# Shaping a nanobody against a BON domain-containing protein

A single phenylalanine sits in a loop among the largely helical, often polar residues of a site on a BON domain-containing protein from an unclassified Flavobacterium. This protein is the target, and the binder is a nanobody.

Target sequence: MNAKKLSIGLLMVAAIATSCKSSTEKDAAAKMTIEKTLDAGVNVMVKDGVATISGVFTDEAAREKTLKDIKATAGIKSVDDQTSLAQAPAIPSPEAIIIHADDQLNSDLKTVLSSFPNVHATVKDGIVTLTGSVERKVLPELMQAVNATHPKKVENQLQIK

Starting nanobody: QVQLVESGGGLVQPGRSLRLSCAASGYTVGDGWSAWYRQAPGKQRELVASIFSSGRTSYADSVKGRFTISRDNGKNTVYLQMNSLKPEDTAVYYCNVGFGKYWGQGTQVTVSS

Co-folded model of the target and the binder:
Amino acid sequence: MNAKKLSIGLLMVAAIATSCKSSTEKDAAAKMTIEKTLDAGVNVMVKDGVATISGVFTDEAAREKTLKDIKATAGIKSVDDQTSLAQAPAIPSPEAIIIHADDQLNSDLKTVLSSFPNVHATVKDGIVTLTGSVERKVLPELMQAVNATHPKKVENQLQIK
Amino acid sequence: QVQLVESGGGLVQPGRSLRLSCAASGYTVGDGWSAWYRQAPGKQRELVASIFSSGRTSYADSVKGRFTISRDNGKNTVYLQMNSLKPEDTAVYYCNVGFGKYWGQGTQVTVSS
Repeated sequence: MNAKKLSIGLLMVAAIATSCKSSTEKDAAAKMTIEKTLDAGVNVMVKDGVATISGVFTDEAAREKTLKDIKATAGIKSVDDQTSLAQAPAIPSPEAIIIHADDQLNSDLKTVLSSFPNVHATVKDGIVTLTGSVERKVLPELMQAVNATHPKKVENQLQIK
Repeated sequence: QVQLVESGGGLVQPGRSLRLSCAASGYTVGDGWSAWYRQAPGKQRELVASIFSSGRTSYADSVKGRFTISRDNGKNTVYLQMNSLKPEDTAVYYCNVGFGKYWGQGTQVTVSS
């Protein structure tokens, strides 16, 4: 009854299980570490040391920092960046207003003002200066649309007819 | 919670028309300024058309005469009728309501000859 039941099969099974656990455990640990630092709306998946990151950032500097931090995380071999930048303006606050580039603001204002032929806007450093004329009953509507472009400040120099 | 559902995008030949719809829930679109933006690959988002609570409309020069923004307050829906489409109109189109506060997920429009 002494079959050639050598433990070769046991050794190979143990090696396979150990390899699979080690890789899966490394990926899970890396994912947990990365997730603690991610902004809302940004997700990560880690498989075989490849971090696939997806979602939307509101700030390119934050996106670049996050990608750099992920690359530096233990267990990460590479990063597959599938993120994008949100183009929507942030809701402004007094000192944390995210200023549109003046070109973007100029473009949006040109469109807004296309139905206000006697109103002109100039933009410098996120500050919009409105000149020209507008009827009193139209002024609230105009100001609402201008503010929807999220300028840093609006300087109203309009003449009210 | 505010939700915007955009629809009506797709692939069309130049010269054809599409109508985009933005159905809102949790916000009354007739109470404020509503807009359509678009973003083409590698470009900044562009304000294309807007409609005010009063019914006044404004358009980007690149679409004026071809696109019409409208609103149905009974269906709580904002529309963009896009006629005479050009390859340059290829973009993801986003609905924006609530004076810039609420954004849809976007609908792809592709104009290819």

All structures and binding changes here are computed, and none has been checked by measurement. Residues are numbered sequentially along each chain, without an antibody numbering scheme.

In the starting model, the nanobody's CDR2 loop lays F52 against target F116, E141 and A145, while R56, T57 and S58 hydrogen-bond to target S115. W33 in CDR1 rests on target A145 and A148, and F99 in CDR3 meets target Q144. The framework reaches target Q104, D108, K110 and T111.

## S58I

S58I is predicted to destabilize the complex strongly. The CDR2 serine fits against target V112 and hydrogen-bonds to its backbone and to target S115. Isoleucine is bulkier and has no hydroxyl, so it probably suits this close, polar spot poorly. The variant cannot be placed reliably on the target, and the starting design stays.

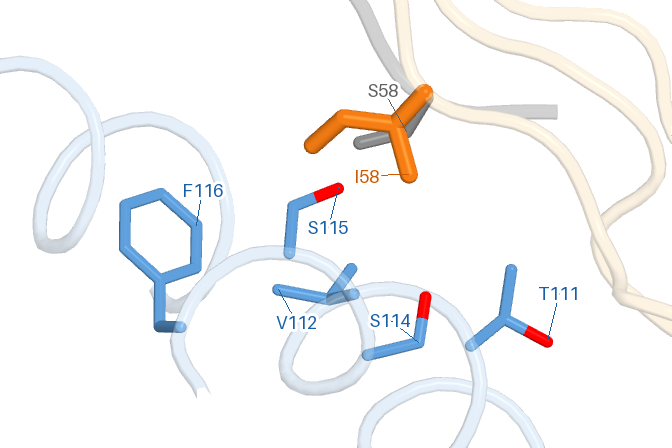
S58I beside target V112 and S115, with the old side chain gray, the new one orange and target residues blue. Only one of the repeated predictions is pictured each time, with dashes for its possible hydrogen bonds; the discussion ignores those that don't recur across predictions.

## K101L

K101L is predicted to stabilize the complex, giving a new best design so far. Neither side chain at this CDR3 position keeps a contact with the target. The nanobody shifts and its T57 loses a backbone hydrogen bond to target S115, so the contacts do not explain the gain.

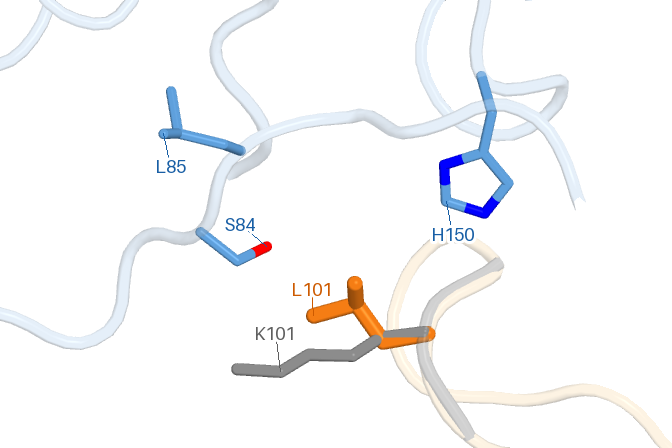
K101L near target S84, L85 and H150, with the old binder overlaid on the new pose.

## D31S/W33Y/F99R

Together, D31S/W33Y/F99R are predicted to stabilize the complex, and all three are carried forward. Binder position 31 still has no lasting contact. Y33 keeps the tryptophan's packing against target A145 and A148 and adds Q144, which binder R99 also touches, as the phenylalanine did.

In the shifted pose, binder F52 reaches target V112 and S54 gains a backbone hydrogen bond to target E141, while Y59 loses its bond to target S114. The smaller ring at 33 may let CDR2 settle better, but no mutation can be credited alone.

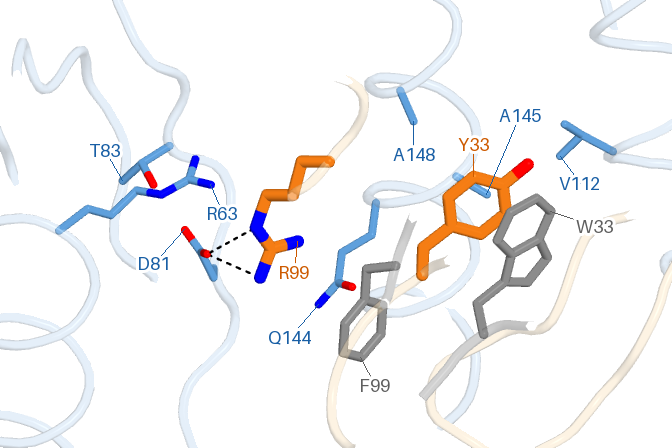
W33Y and F99R, with target residues including Q144, A145 and A148.

## G32R/S53A/G100S

G32R/S53A/G100S leaves predicted stability about the same and is not kept. Binder position 32 grazes target Q144 before and after, and A53 brushes target Q144 as well as the E141 that serine skimmed. G100S trades a backbone hydrogen bond to target H150 for a faint contact. Binder L47 gains a backbone hydrogen bond to target T111 while R99 loses its packing on target Q144, so gains and losses may cancel.

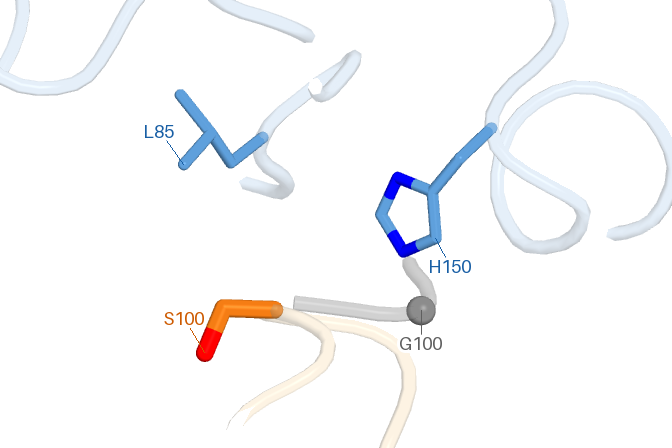
G100S near target L85 and H150, with the old binder overlaid on the new pose.

## G98K

A large destabilization of the complex is predicted for G98K, so glycine stays. Neither residue holds on to the target, and the shifted pose even restores the backbone bond from binder Y59 to target S114. The contacts offer no explanation, although CDR3 may need glycine's small size or backbone freedom here.

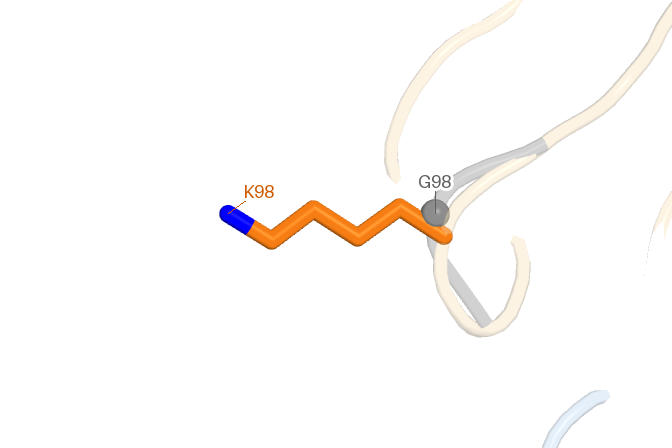
G98K, with the old binder overlaid on the new pose and no target residue near enough to draw.

## R99G

R99G is predicted to destabilize the complex greatly and is dropped. Arginine lies against target Q144, whereas glycine, in an altered pose, only skims target V112, F116, E141 and L142. Removing the long side chain plausibly costs packing and loosens CDR3.

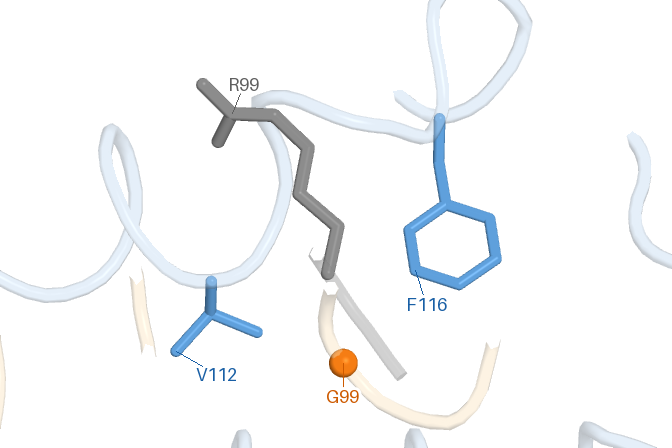
R99G near target V112 and F116, with the old binder overlaid on the new pose.

## F52K

With F52K, the complex is predicted to be far less stable, and phenylalanine is retained. Its ring covers target V112, F116, E141 and A145, a mostly nonpolar patch. Lysine could in principle pair with target E141, but the variant has no dependable pose. A flexible, charged chain is probably a poor substitute for a flat hydrophobic face.

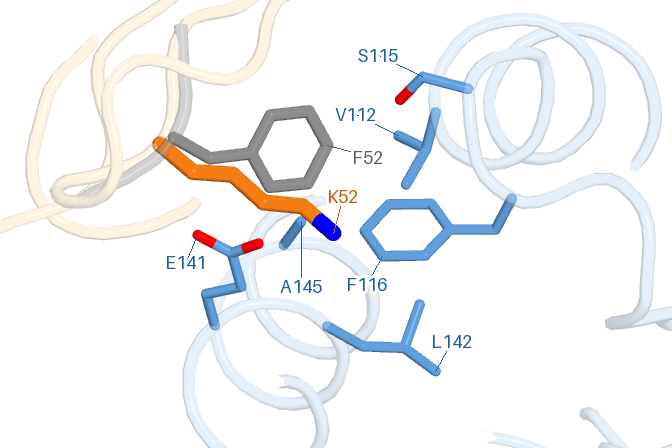
F52K overlaid on the earlier design's pose, near target V112, F116, E141 and A145.

## N96D

N96D is predicted to stabilize the complex and joins the best design so far. Both residues merely graze target A148, but the pose moves. Binder R45 now packs against target Q104, and L47 and Y59 gain backbone hydrogen bonds to target T111 and S114, respectively. In exchange, binder L47 loses its backbone bond to target D108, and R99 its packing on target Q144. The new charge has no evident partner on the target, so its benefit seems indirect.

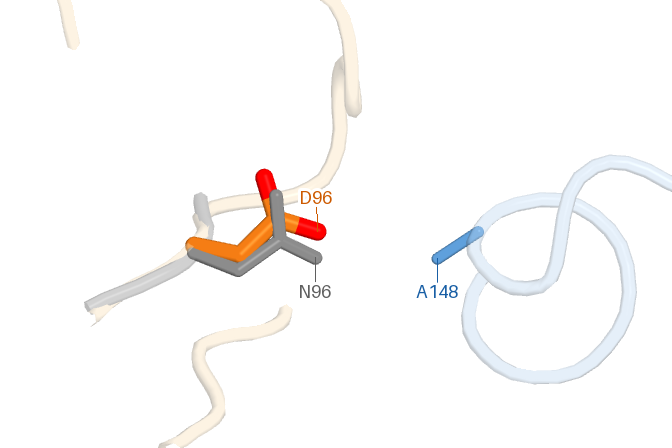
N96D near target A148, with the old binder overlaid on the new pose.

## G32H/F52M/Y59H

The G32H/F52M/Y59H variant is predicted to destabilize the complex strongly and is set aside. Binder H32, like glycine, only brushes target Q144. M52 keeps target F116, E141 and A145 but loses V112. H59 lacks the tyrosine's backbone bond to target S114, and the bond from binder T57 to target S115, present again in the best design so far, also goes. A loosened CDR2 is a likely cause, though the mutations' shares cannot be separated.

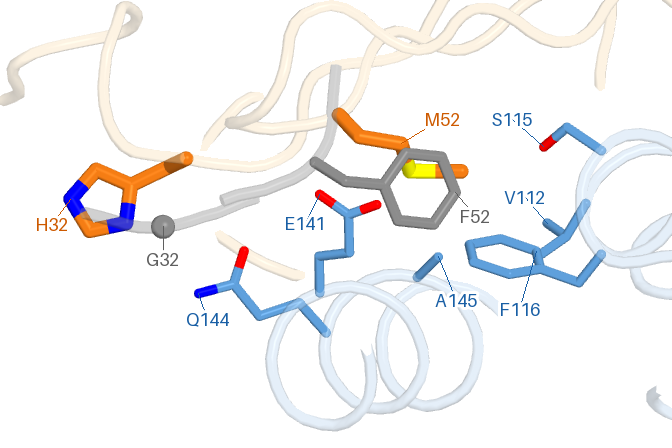
F52M and G32H, with target residues including V112, F116, E141 and Q144.

## Y33H/S58T/Y59T

For Y33H/S58T/Y59T, the prediction is a much less stable complex, and none is kept. No trustworthy pose shows the new contacts. Histidine offers less surface than binder Y33 to target Q144, A145 and A148. Threonine keeps a hydroxyl at 58, but its methyl group may crowd target V112, and branching at 59 may disturb the backbone bond to target S114. Any of these could contribute.

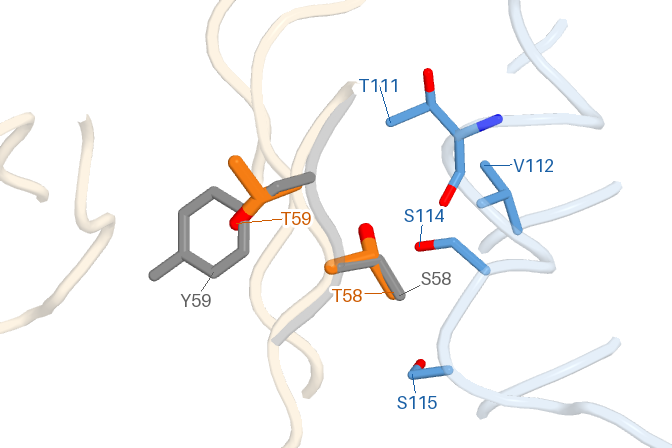
S58T and Y59T overlaid on the earlier design's pose, near target T111, V112, S114 and S115.

## F52V/Y59F/R99Y

F52V/Y59F/R99Y is predicted to destabilize the complex severely and is discarded. Beforehand, binder F52 covers the patch around target F116, Y59 bonds to target S114 through its backbone, and R99 just reaches target H150. The variant's placement is uncertain. Valine seems too short to replace the ring, but its effect is not isolated.

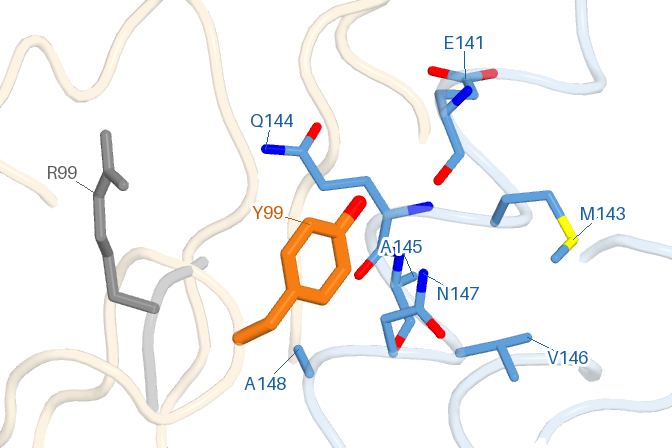
R99Y overlaid on the earlier design's pose, near target E141, Q144, A145 and A148.

## Y27L

Y27L is predicted to destabilize the complex, so tyrosine remains. Its glancing contact with target Q144 disappears with leucine, and the pose shifts. So faint a contact explains little; the ring may instead help support CDR1.

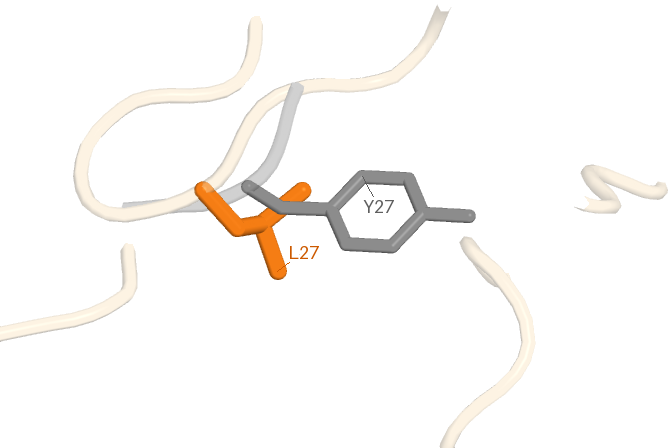
Y27L, with the old binder overlaid on the new pose and no target residue near enough to draw.

## S50M/R56S/D96V

Combining S50M/R56S/D96V is predicted to destabilize the complex greatly, and the best design so far stands. Binder M50 packs against target V112, which serine only grazed. However, R56S gives up a salt bridge to target E141, a hydrogen bond to the target S115 backbone, and packing on S115 and F116. D96V removes the aspartate favored earlier.

Binder Y33 moves from target A148 toward E141, and the framework contacts rearrange. The added packing apparently cannot repay the combined losses.

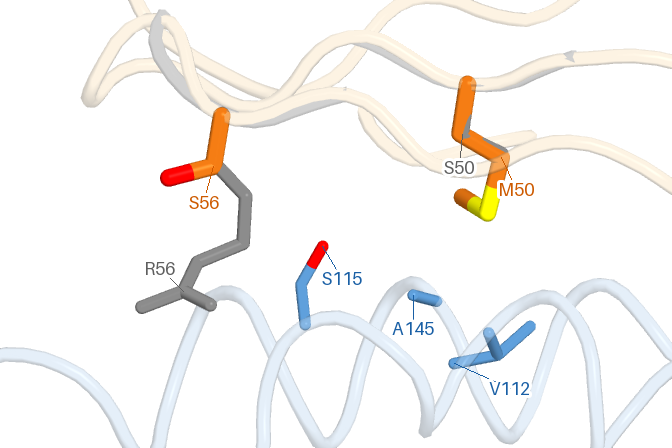
R56S and S50M near target V112, S115 and A145, with the old binder overlaid on the new pose.

## S53E

Strong destabilization of the complex is predicted for S53E, which is not adopted. Serine lightly touches target E141 and Q144, while glutamate brushes only E141. Repulsion between the carboxylates may drive the accompanying shift, in which binder F52 loses its packing on target V112, and R45 on target Q104.

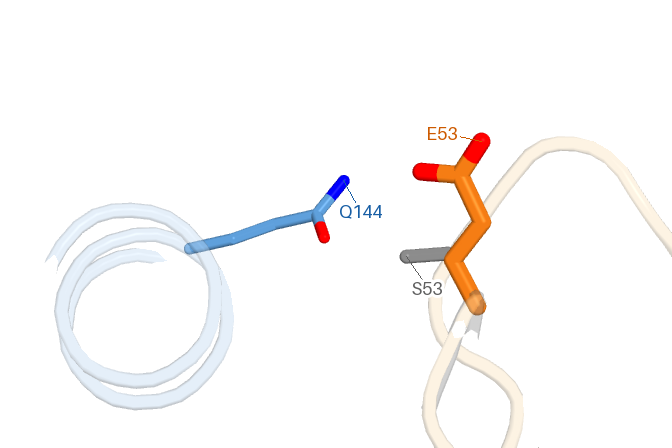
S53E near target Q144, with the old binder overlaid on the new pose.

## S53Q

S53Q is predicted to leave the complex about as stable as before, and serine stays. Glutamine keeps the same light contacts with target E141 and Q144. Because it is close to glutamate in size but neutral, the comparison points to charge, more than bulk, as the problem with S53E.

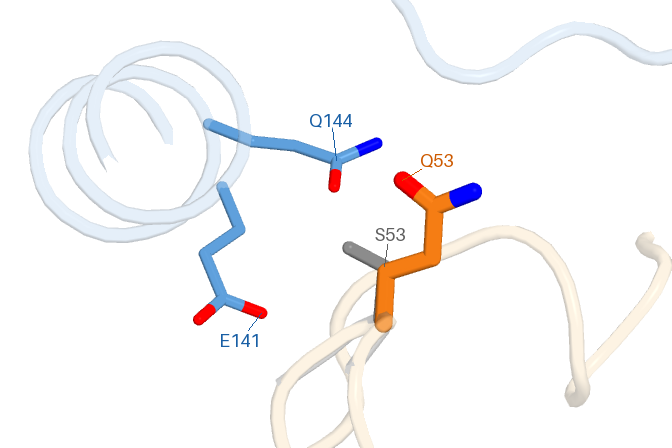
S53Q beside target E141 and Q144.

## D31S/W33Y/N96D/F99R/K101L

The best design overall carries D31S/W33Y/N96D/F99R/K101L. It is predicted to form a far more stable complex than the starting nanobody, with a confidently modelled interface.

Final sequence: QVQLVESGGGLVQPGRSLRLSCAASGYTVGSGYSAWYRQAPGKQRELVASIFSSGRTSYADSVKGRFTISRDNGKNTVYLQMNSLKPEDTAVYYCDVGRGLYWGQGTQVTVSS

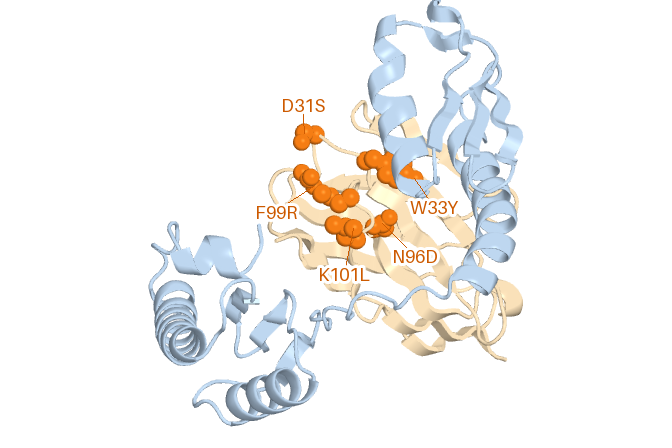
The final complex, with the target pale blue, the binder pale orange and side chains that differ from the start as orange spheres.

## What this target wants from a binder

The predictions favor an intact CDR2: an aromatic ring at 52 over target V112 and F116, a small hydroxyl side chain at 58 beside target S115, and S54 and R56 engaging target E141. Binder positions 57 and 59 add backbone hydrogen bonds.

Around this core, the favored design sets Y33 against target Q144, A145 and A148, and the G100 backbone against target H150. Framework Y37, Q44, R45 and L47 line the target helix bearing Q104, D108 and T111, with salt bridges from binder R45 to target D108 and binder D61 to target K110. Binder D96 and L101 are favored despite little direct contact.

On the binder, the predictions disfavor lysine at 52 or 98, isoleucine at 58, glycine at 99, leucine at 27, and a negative charge at 53, next to target E141.